# Side-chain substitutions in an antibody Fv modelled against a hemerythrin domain

The target is a hemerythrin domain-containing protein from Phyllobacteriaceae.

Target sequence: MRRAHEVKRDLCSALEQIADALPDGVDRMRCLRLANVLAPALRDIHVCEEMKVFPAYVVASGEERDSQTLRRLRAEHVEDQCFADEVTEVLMAIGHGDHIRNAEATGFMLRGLFETMRRHMAFESEHLLPRIEAWHG

Starting Fv, with each chain numbered sequentially: VH: QVQLQHSGGGLEQPGGSLRISCAASGFTFDIYGMSWVRQAPGKGLQWVSTIRLLSERTHYADSVRGRFTVSRDTSKNMVYLQMNSLRVEDTALYYCVKDHRSDFFWGQGTLVTVSS VL: DIQMTQSPATLSVSPGETVTLSCRASQSVGDLLAWYRHKAGQAPMILVSGAGTLASGAPARFSGSGYGTEFTLTITSLQSEDFAVYYCLQYNMDIGTFGQGTKVEVK

The predicted pose of the binder on its target:
Amino acid sequence: MRRAHEVKRDLCSALEQIADALPDGVDRMRCLRLANVLAPALRDIHVCEEMKVFPAYVVASGEERDSQTLRRLRAEHVEDQCFADEVTEVLMAIGHGDHIRNAEATGFMLRGLFETMRRHMAFESEHLLPRIEAWHG
Amino acid sequence: QVQLQHSGGGLEQPGGSLRISCAASGFTFDIYGMSWVRQAPGKGLQWVSTIRLLSERTHYADSVRGRFTVSRDTSKNMVYLQMNSLRVEDTALYYCVKDHRSDFFWGQGTLVTVSS
Amino acid sequence: DIQMTQSPATLSVSPGETVTLSCRASQSVGDLLAWYRHKAGQAPMILVSGAGTLASGAPARFSGSGYGTEFTLTITSLQSEDFAVYYCLQYNMDIGTFGQGTKVEVK
């Protein structure tokens, strides 16, 4: 669903803005705000995709509910949610004023999450959504 | 509960400027979008502009692009619409609209009148 | 921009009837379509989002369907508060587009 991708793009942009500002330009209040919403928003998006988009793909494609494609995507959702939990801890620490021991490693961590989220969205846009839209069209 | 309180509005001449505001309460202000929607007298609804609250990306209808600017003040939970180079056709009741998980919450609206 | 066309422009009906309103988009909007009821002097009320998802607080008598370019709103057992103007809204772009509205009035 394109609305879910809009929210994911917002999350990715916010993560990227923080990563780009490390270490001296970081907005600590923005880190706290993102830390509070990142994991819950990502979980809500993944629930919506699994409840709406994946069944529509099953109908449109004729694949099984437990197809290799959908198992991969569900596993990526779990991995990204776990990764978001780790990022949340880092963002909370930065937001509460903790010293950033290794800005390069922290930046790689943040970029790892948003690049993984972007690749996941790209796969859904290239492989799931066209099948769903062609079936409806 | 999300509450949207309008302020600003009033009468301006063509070519003038006006800023209208929307104060939001309810903690989910920082994600999803805020939009301005207007209704001219005797006309239907027209979507004017949107700001994505987390990323602060902005979007405008063609009829207002270059003249109107949507912005936010995070410290006050405020969204603004700066309207420059006003035209008579900008006369309308302006609503702010909060998007939350595809539920849309509407303010009461504020009237902007542009006439000479 | 995507043009949204509603039909009919006006519908004269009696309370208790079942009515169907139509909305057509000039290009595909997927399922990103909402329906609003707008009574004079009030803010518009969302009835349906995602083409077919009943909005929180909307009466169960409303149902929507459609995908892509063609959408319908059905009102079963029309009530007195349902005599109003109805708008469809596409929100598949970064900015939405409303249809011109359908006025539902008492016969």

All structures are computed, and every change in binding reflects a prediction model's score for the interface rather than a measurement.

## 1. Heavy-chain Ser102 and light-chain Leu32

Changing heavy-chain serine 102 to isoleucine and light-chain leucine 32 to lysine sharply decreases predicted affinity. In the starting design, Leu32 packs against target Arg3 and Ser102 grazes it. The mutant has no reliable pose. Lysine may repel the arginine, but neither substitution is isolated.

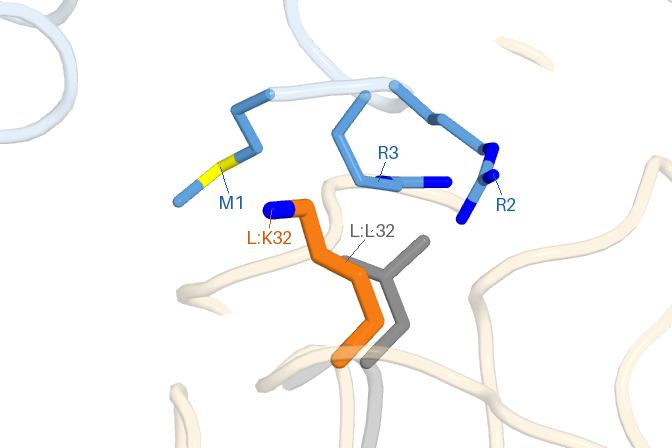
Light-chain leucine 32 to lysine, overlaid on the earlier pose near target Met1, Arg2 and Arg3, with the old side chain gray, the new orange and the target blue. Throughout, dashed lines are the polar contacts of just the one model drawn; the text counts only contacts that most of the models share.

## 2. Heavy-chain Asp99 and light-chain Leu32

The mutant combining heavy-chain aspartate 99 to asparagine with light-chain leucine 32 to isoleucine is inferior by the score and cannot be placed confidently. Asparagine lacks the charge for Asp99's salt bridge to target Arg3, while isoleucine reshapes the surface against that same arginine. Either could matter.

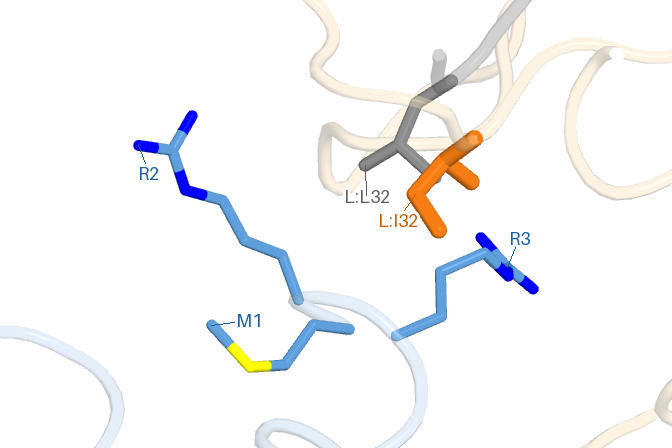
Light-chain leucine 32 to isoleucine beside target Met1, Arg2 and Arg3.

## 3. Light-chain Tyr91

Predicted affinity decreases with light-chain tyrosine 91 to phenylalanine, and the pose becomes uncertain. This CDR-L3 tyrosine only brushes target Arg3, so its contacts do not explain the cost of removing the hydroxyl.

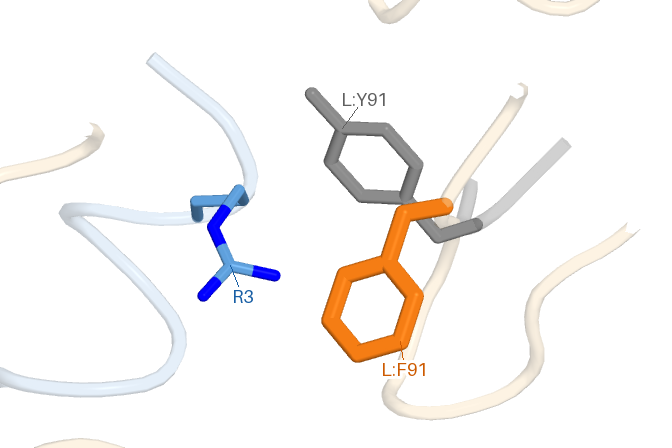
Light-chain tyrosine 91 to phenylalanine beside target Arg3.

## 4. Heavy-chain Asp99 and light-chain Tyr91

Heavy-chain aspartate 99 to glutamate, with light-chain tyrosine 91 to alanine, leaves predicted affinity essentially unchanged. Glu99 preserves the salt bridge to target Arg3, while Ala91 makes no lasting contact. Tyrosine is thus dispensable in this pairing. The starting design remains the current lead.

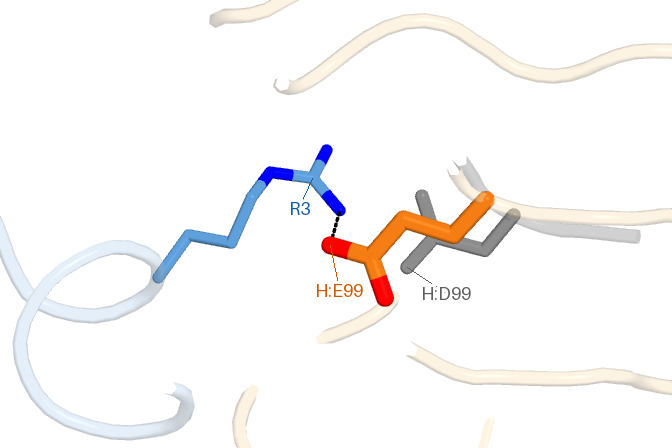
Heavy-chain aspartate 99 to glutamate beside target Arg3.

## 5. Heavy-chain Leu54 and Asp99

Two heavy-chain substitutions, leucine 54 to valine and aspartate 99 to threonine, give a mutant that is inferior by the score, with no dependable pose. Valine may be too short to reproduce leucine's packing on target Asp10 and Leu11, and threonine cannot form a salt bridge with target Arg3. Their effects cannot be separated.

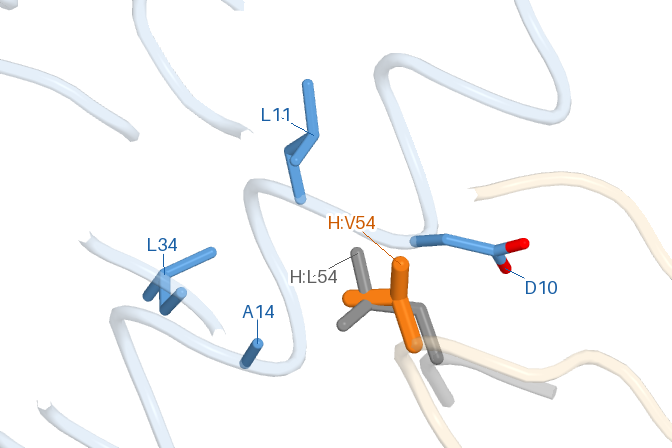
Heavy-chain leucine 54 to valine among target Asp10, Leu11, Ala14 and Leu34.

## 6. Heavy-chain Arg57 and light-chain Asn92

With heavy-chain arginine 57 to lysine and light-chain asparagine 92 to aspartate, predicted affinity increases. Lys57 gives up arginine's salt bridge to target Asp10 but also escapes the like charge of target Arg9. Asp92 turns a glancing contact with target Arg2 into packing and a salt bridge, and light-chain Tyr91 gains a backbone hydrogen bond with target Arg3. Better charge matching at either site may contribute, and both substitutions enter the current lead.

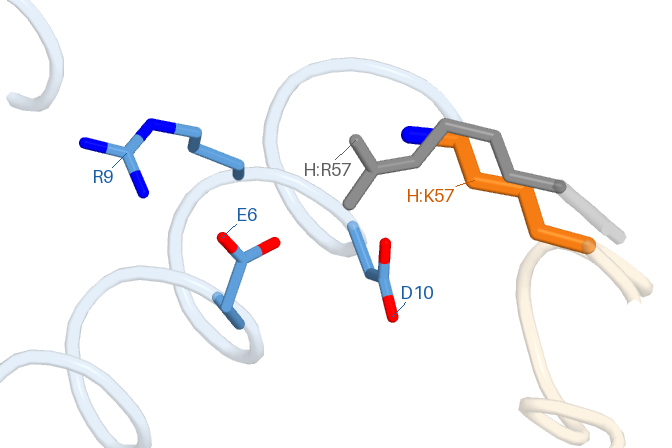
Heavy-chain arginine 57 to lysine near target Glu6, Arg9 and Asp10.

## 7. Heavy-chain Leu54

Heavy-chain leucine 54 to glycine is far inferior by the score. In the current lead, this CDR-H2 leucine rests on target Asp10, Leu11 and Ala14. Without it no confident pose emerges, suggesting that its hydrophobic bulk anchors the loop to the helix.

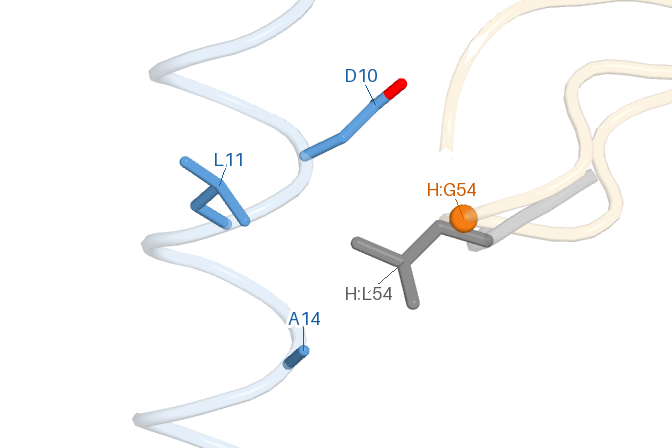
Heavy-chain leucine 54 to glycine beside target Asp10, Leu11 and Ala14.

## 8. Heavy-chain Phe29 and Ser102

The mutant carrying heavy-chain phenylalanine 29 to tyrosine and serine 102 to aspartate is superior by the score. Phe29 packs on target Val37 and Pro40, whereas Tyr29 packs on Pro40 and Ala41 and hydrogen-bonds to their backbone. Asp102 forms a salt bridge with target Arg3, where serine has no stable contact. Either gain could be responsible, and the pair is carried forward.

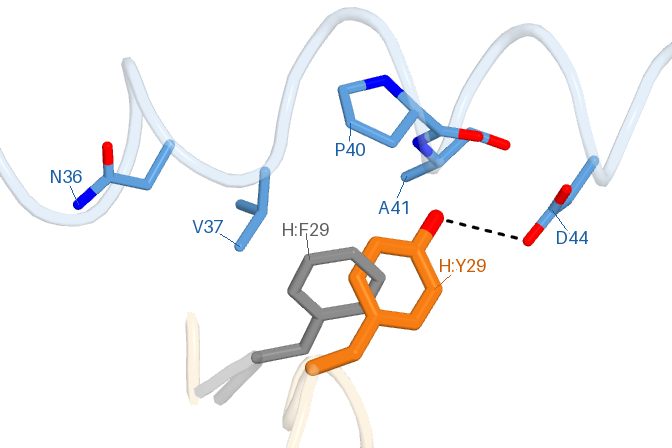
Heavy-chain phenylalanine 29 to tyrosine near target Val37, Pro40 and Ala41.

## 9. Heavy-chain Asp99

Substituting heavy-chain aspartate 99 to arginine increases predicted affinity. This CDR-H3 position switches its salt bridge from target Arg3 to target Glu6, and heavy-chain Tyr32 now packs on Glu6 too. The charge reversal plausibly works because heavy-chain Asp102, absent from the earlier position 99 mutants, already pairs with Arg3. This mutant becomes the current lead.

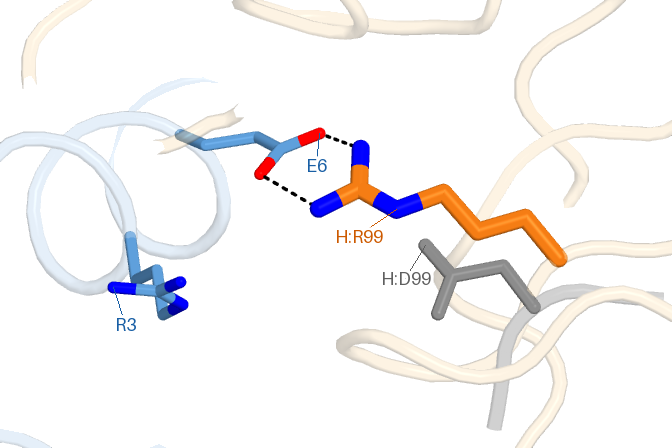
Heavy-chain aspartate 99 to arginine beside target Arg3 and Glu6.

## 10. Heavy-chain Ile31 and light-chain Leu32

Predicted affinity decreases when heavy-chain isoleucine 31 to tyrosine accompanies light-chain leucine 32 to glycine. Ile31 packs on target Val7 and Asp10; tyrosine keeps Val7, reaches Val37 and Ala41, and hydrogen-bonds to Asp44. Gly32, however, loses leucine's packing on target Arg2 and Arg3. This mutant alone cannot assign the cost.

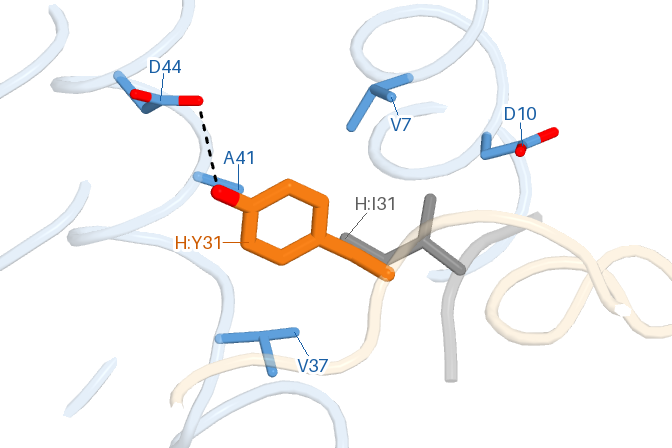
Heavy-chain isoleucine 31 to tyrosine among target Val7, Asp10, Val37, Ala41 and Asp44.

## 11. Light-chain Tyr91

Made on the current lead, light-chain tyrosine 91 to phenylalanine is far inferior by the score and yields no trustworthy pose. The marginal contact with target Arg3 again offers no explanation. Since alanine is tolerated in mutant 4, a simple need for the hydroxyl seems unlikely.

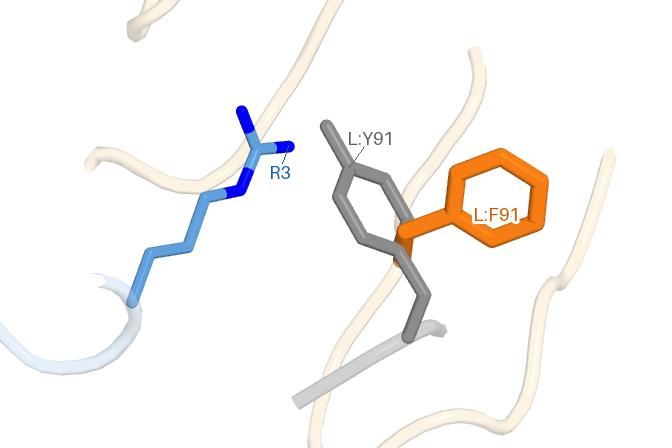
Light-chain tyrosine 91 to phenylalanine near target Arg3.

## 12. Heavy-chain Tyr29

Heavy-chain tyrosine 29 to asparagine proves superior by the score and is retained. Both side chains pack on target Val37, but the mutant gains a salt bridge from heavy-chain Asp30 and a backbone hydrogen bond from heavy-chain Thr74, both to target Arg33. The smaller residue may let these neighbours settle closer, although heavy-chain Arg72 also approaches that positive charge.

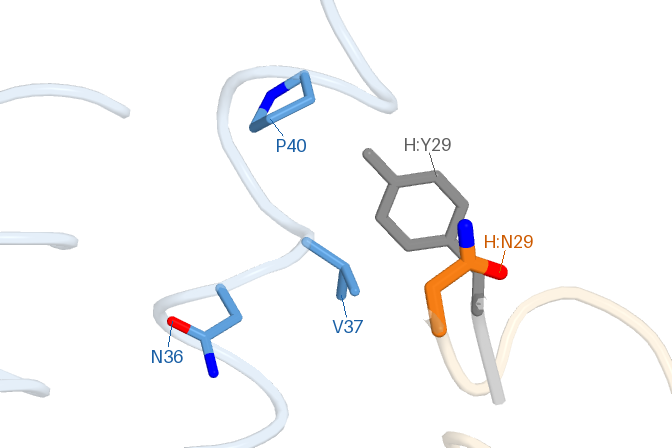
Heavy-chain tyrosine 29 to asparagine near target Asn36, Val37 and Pro40.

## 13. Light-chain Leu32

On its own, light-chain leucine 32 to glycine causes a large decrease in predicted affinity. Packing on target Arg2 and Arg3 dwindles to a faint contact with Arg3. Salt bridges from heavy-chain Asp30 to target Arg33 and heavy-chain Arg52 to target Asp10 also disappear, suggesting that the leucine helps position the whole Fv.

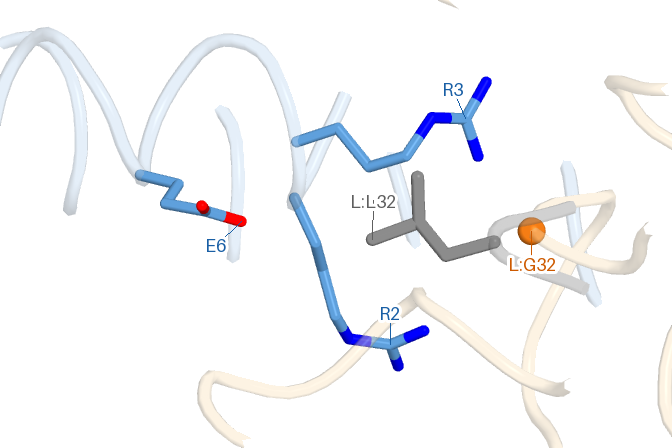
Light-chain leucine 32 to glycine beside target Arg2, Arg3 and Glu6.

## 14. Heavy-chain Ile31

The single substitution of heavy-chain isoleucine 31 to tyrosine is inferior by the score. Tyrosine keeps the packing on target Val7 and again reaches Val37, Ala41 and Asp44. Yet heavy-chain Asp30 loses its salt bridge to target Arg33, and heavy-chain Leu54 its backbone hydrogen bond with target Arg30. The ring may gain its contacts by displacing more useful ones.

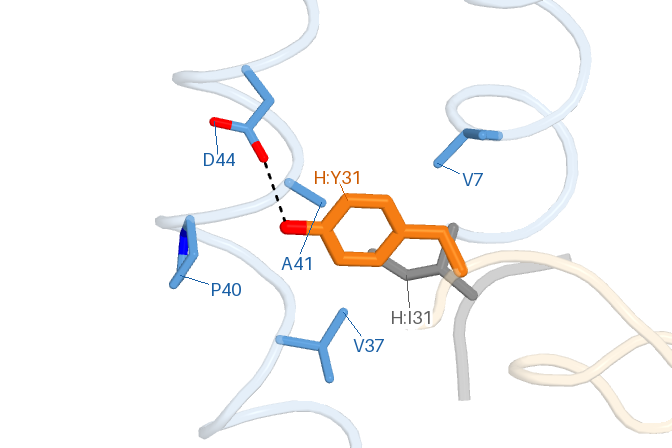
Heavy-chain isoleucine 31 to tyrosine near target Val7, Val37, Ala41 and Asp44.

## 15. Heavy-chain Leu53 and Glu56

Together, heavy-chain leucine 53 to glutamate and glutamate 56 to glycine decrease predicted affinity. Gly56 forfeits packing and a salt bridge with target Arg30. Leu53 has no consistent target contact, and its replacement merely skims the similarly charged target Asp10. The lost ion pair is a plausible cause, but is not isolated.

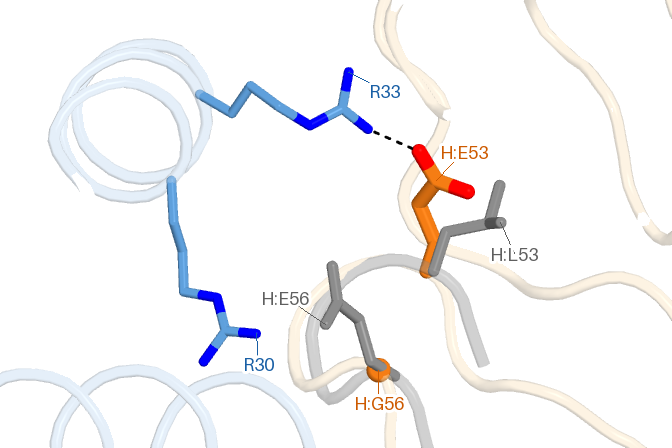
Heavy-chain glutamate 56 to glycine and leucine 53 to glutamate, with target Arg30 and Arg33.

## What the predictions favor

The best design is mutant 12, which has a confidently modelled interface and is far superior to the start by the score. It carries heavy-chain Asn29, Lys57, Arg99 and Asp102, and light-chain Asp92.

Final sequence: VH: QVQLQHSGGGLEQPGGSLRISCAASGFTNDIYGMSWVRQAPGKGLQWVSTIRLLSEKTHYADSVRGRFTVSRDTSKNMVYLQMNSLRVEDTALYYCVKRHRDDFFWGQGTLVTVSS VL: DIQMTQSPATLSVSPGETVTLSCRASQSVGDLLAWYRHKAGQAPMILVSGAGTLASGAPARFSGSGYGTEFTLTITSLQSEDFAVYYCLQYDMDIGTFGQGTKVEVK

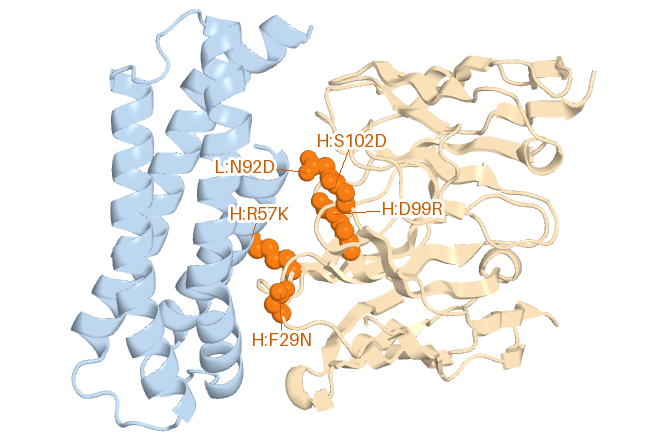
The final complex, with the target pale blue, the binder pale orange and side chains that differ from the start as orange spheres.

The predictions favor matching the charges along the target's helices. Acidic heavy-chain Asp102 and light-chain Asp31 meet target Arg3, while heavy-chain Glu56 and Asp30 meet target Arg30 and Arg33, respectively. Basic heavy-chain Arg99 pairs with target Glu6, and heavy-chain Arg52 with Glu6 and Asp10. Heavy-chain Lys57 and light-chain Asp92 are supported only as a pair, and the latter's salt bridge does not persist in the final model.

Nonpolar packing is best supplied by leucine at heavy-chain 54, against target Asp10, Leu11 and Val37, and at light-chain 32, against target Arg2 and Arg3. In CDR-H1, the predictions prefer compact side chains to tyrosine at two sites: Asn29 on target Val37 and Ile31 on target Val7. They disfavor glycine in place of either leucine, phenylalanine at light-chain 91, and added bulk that gains contacts while existing salt bridges are lost.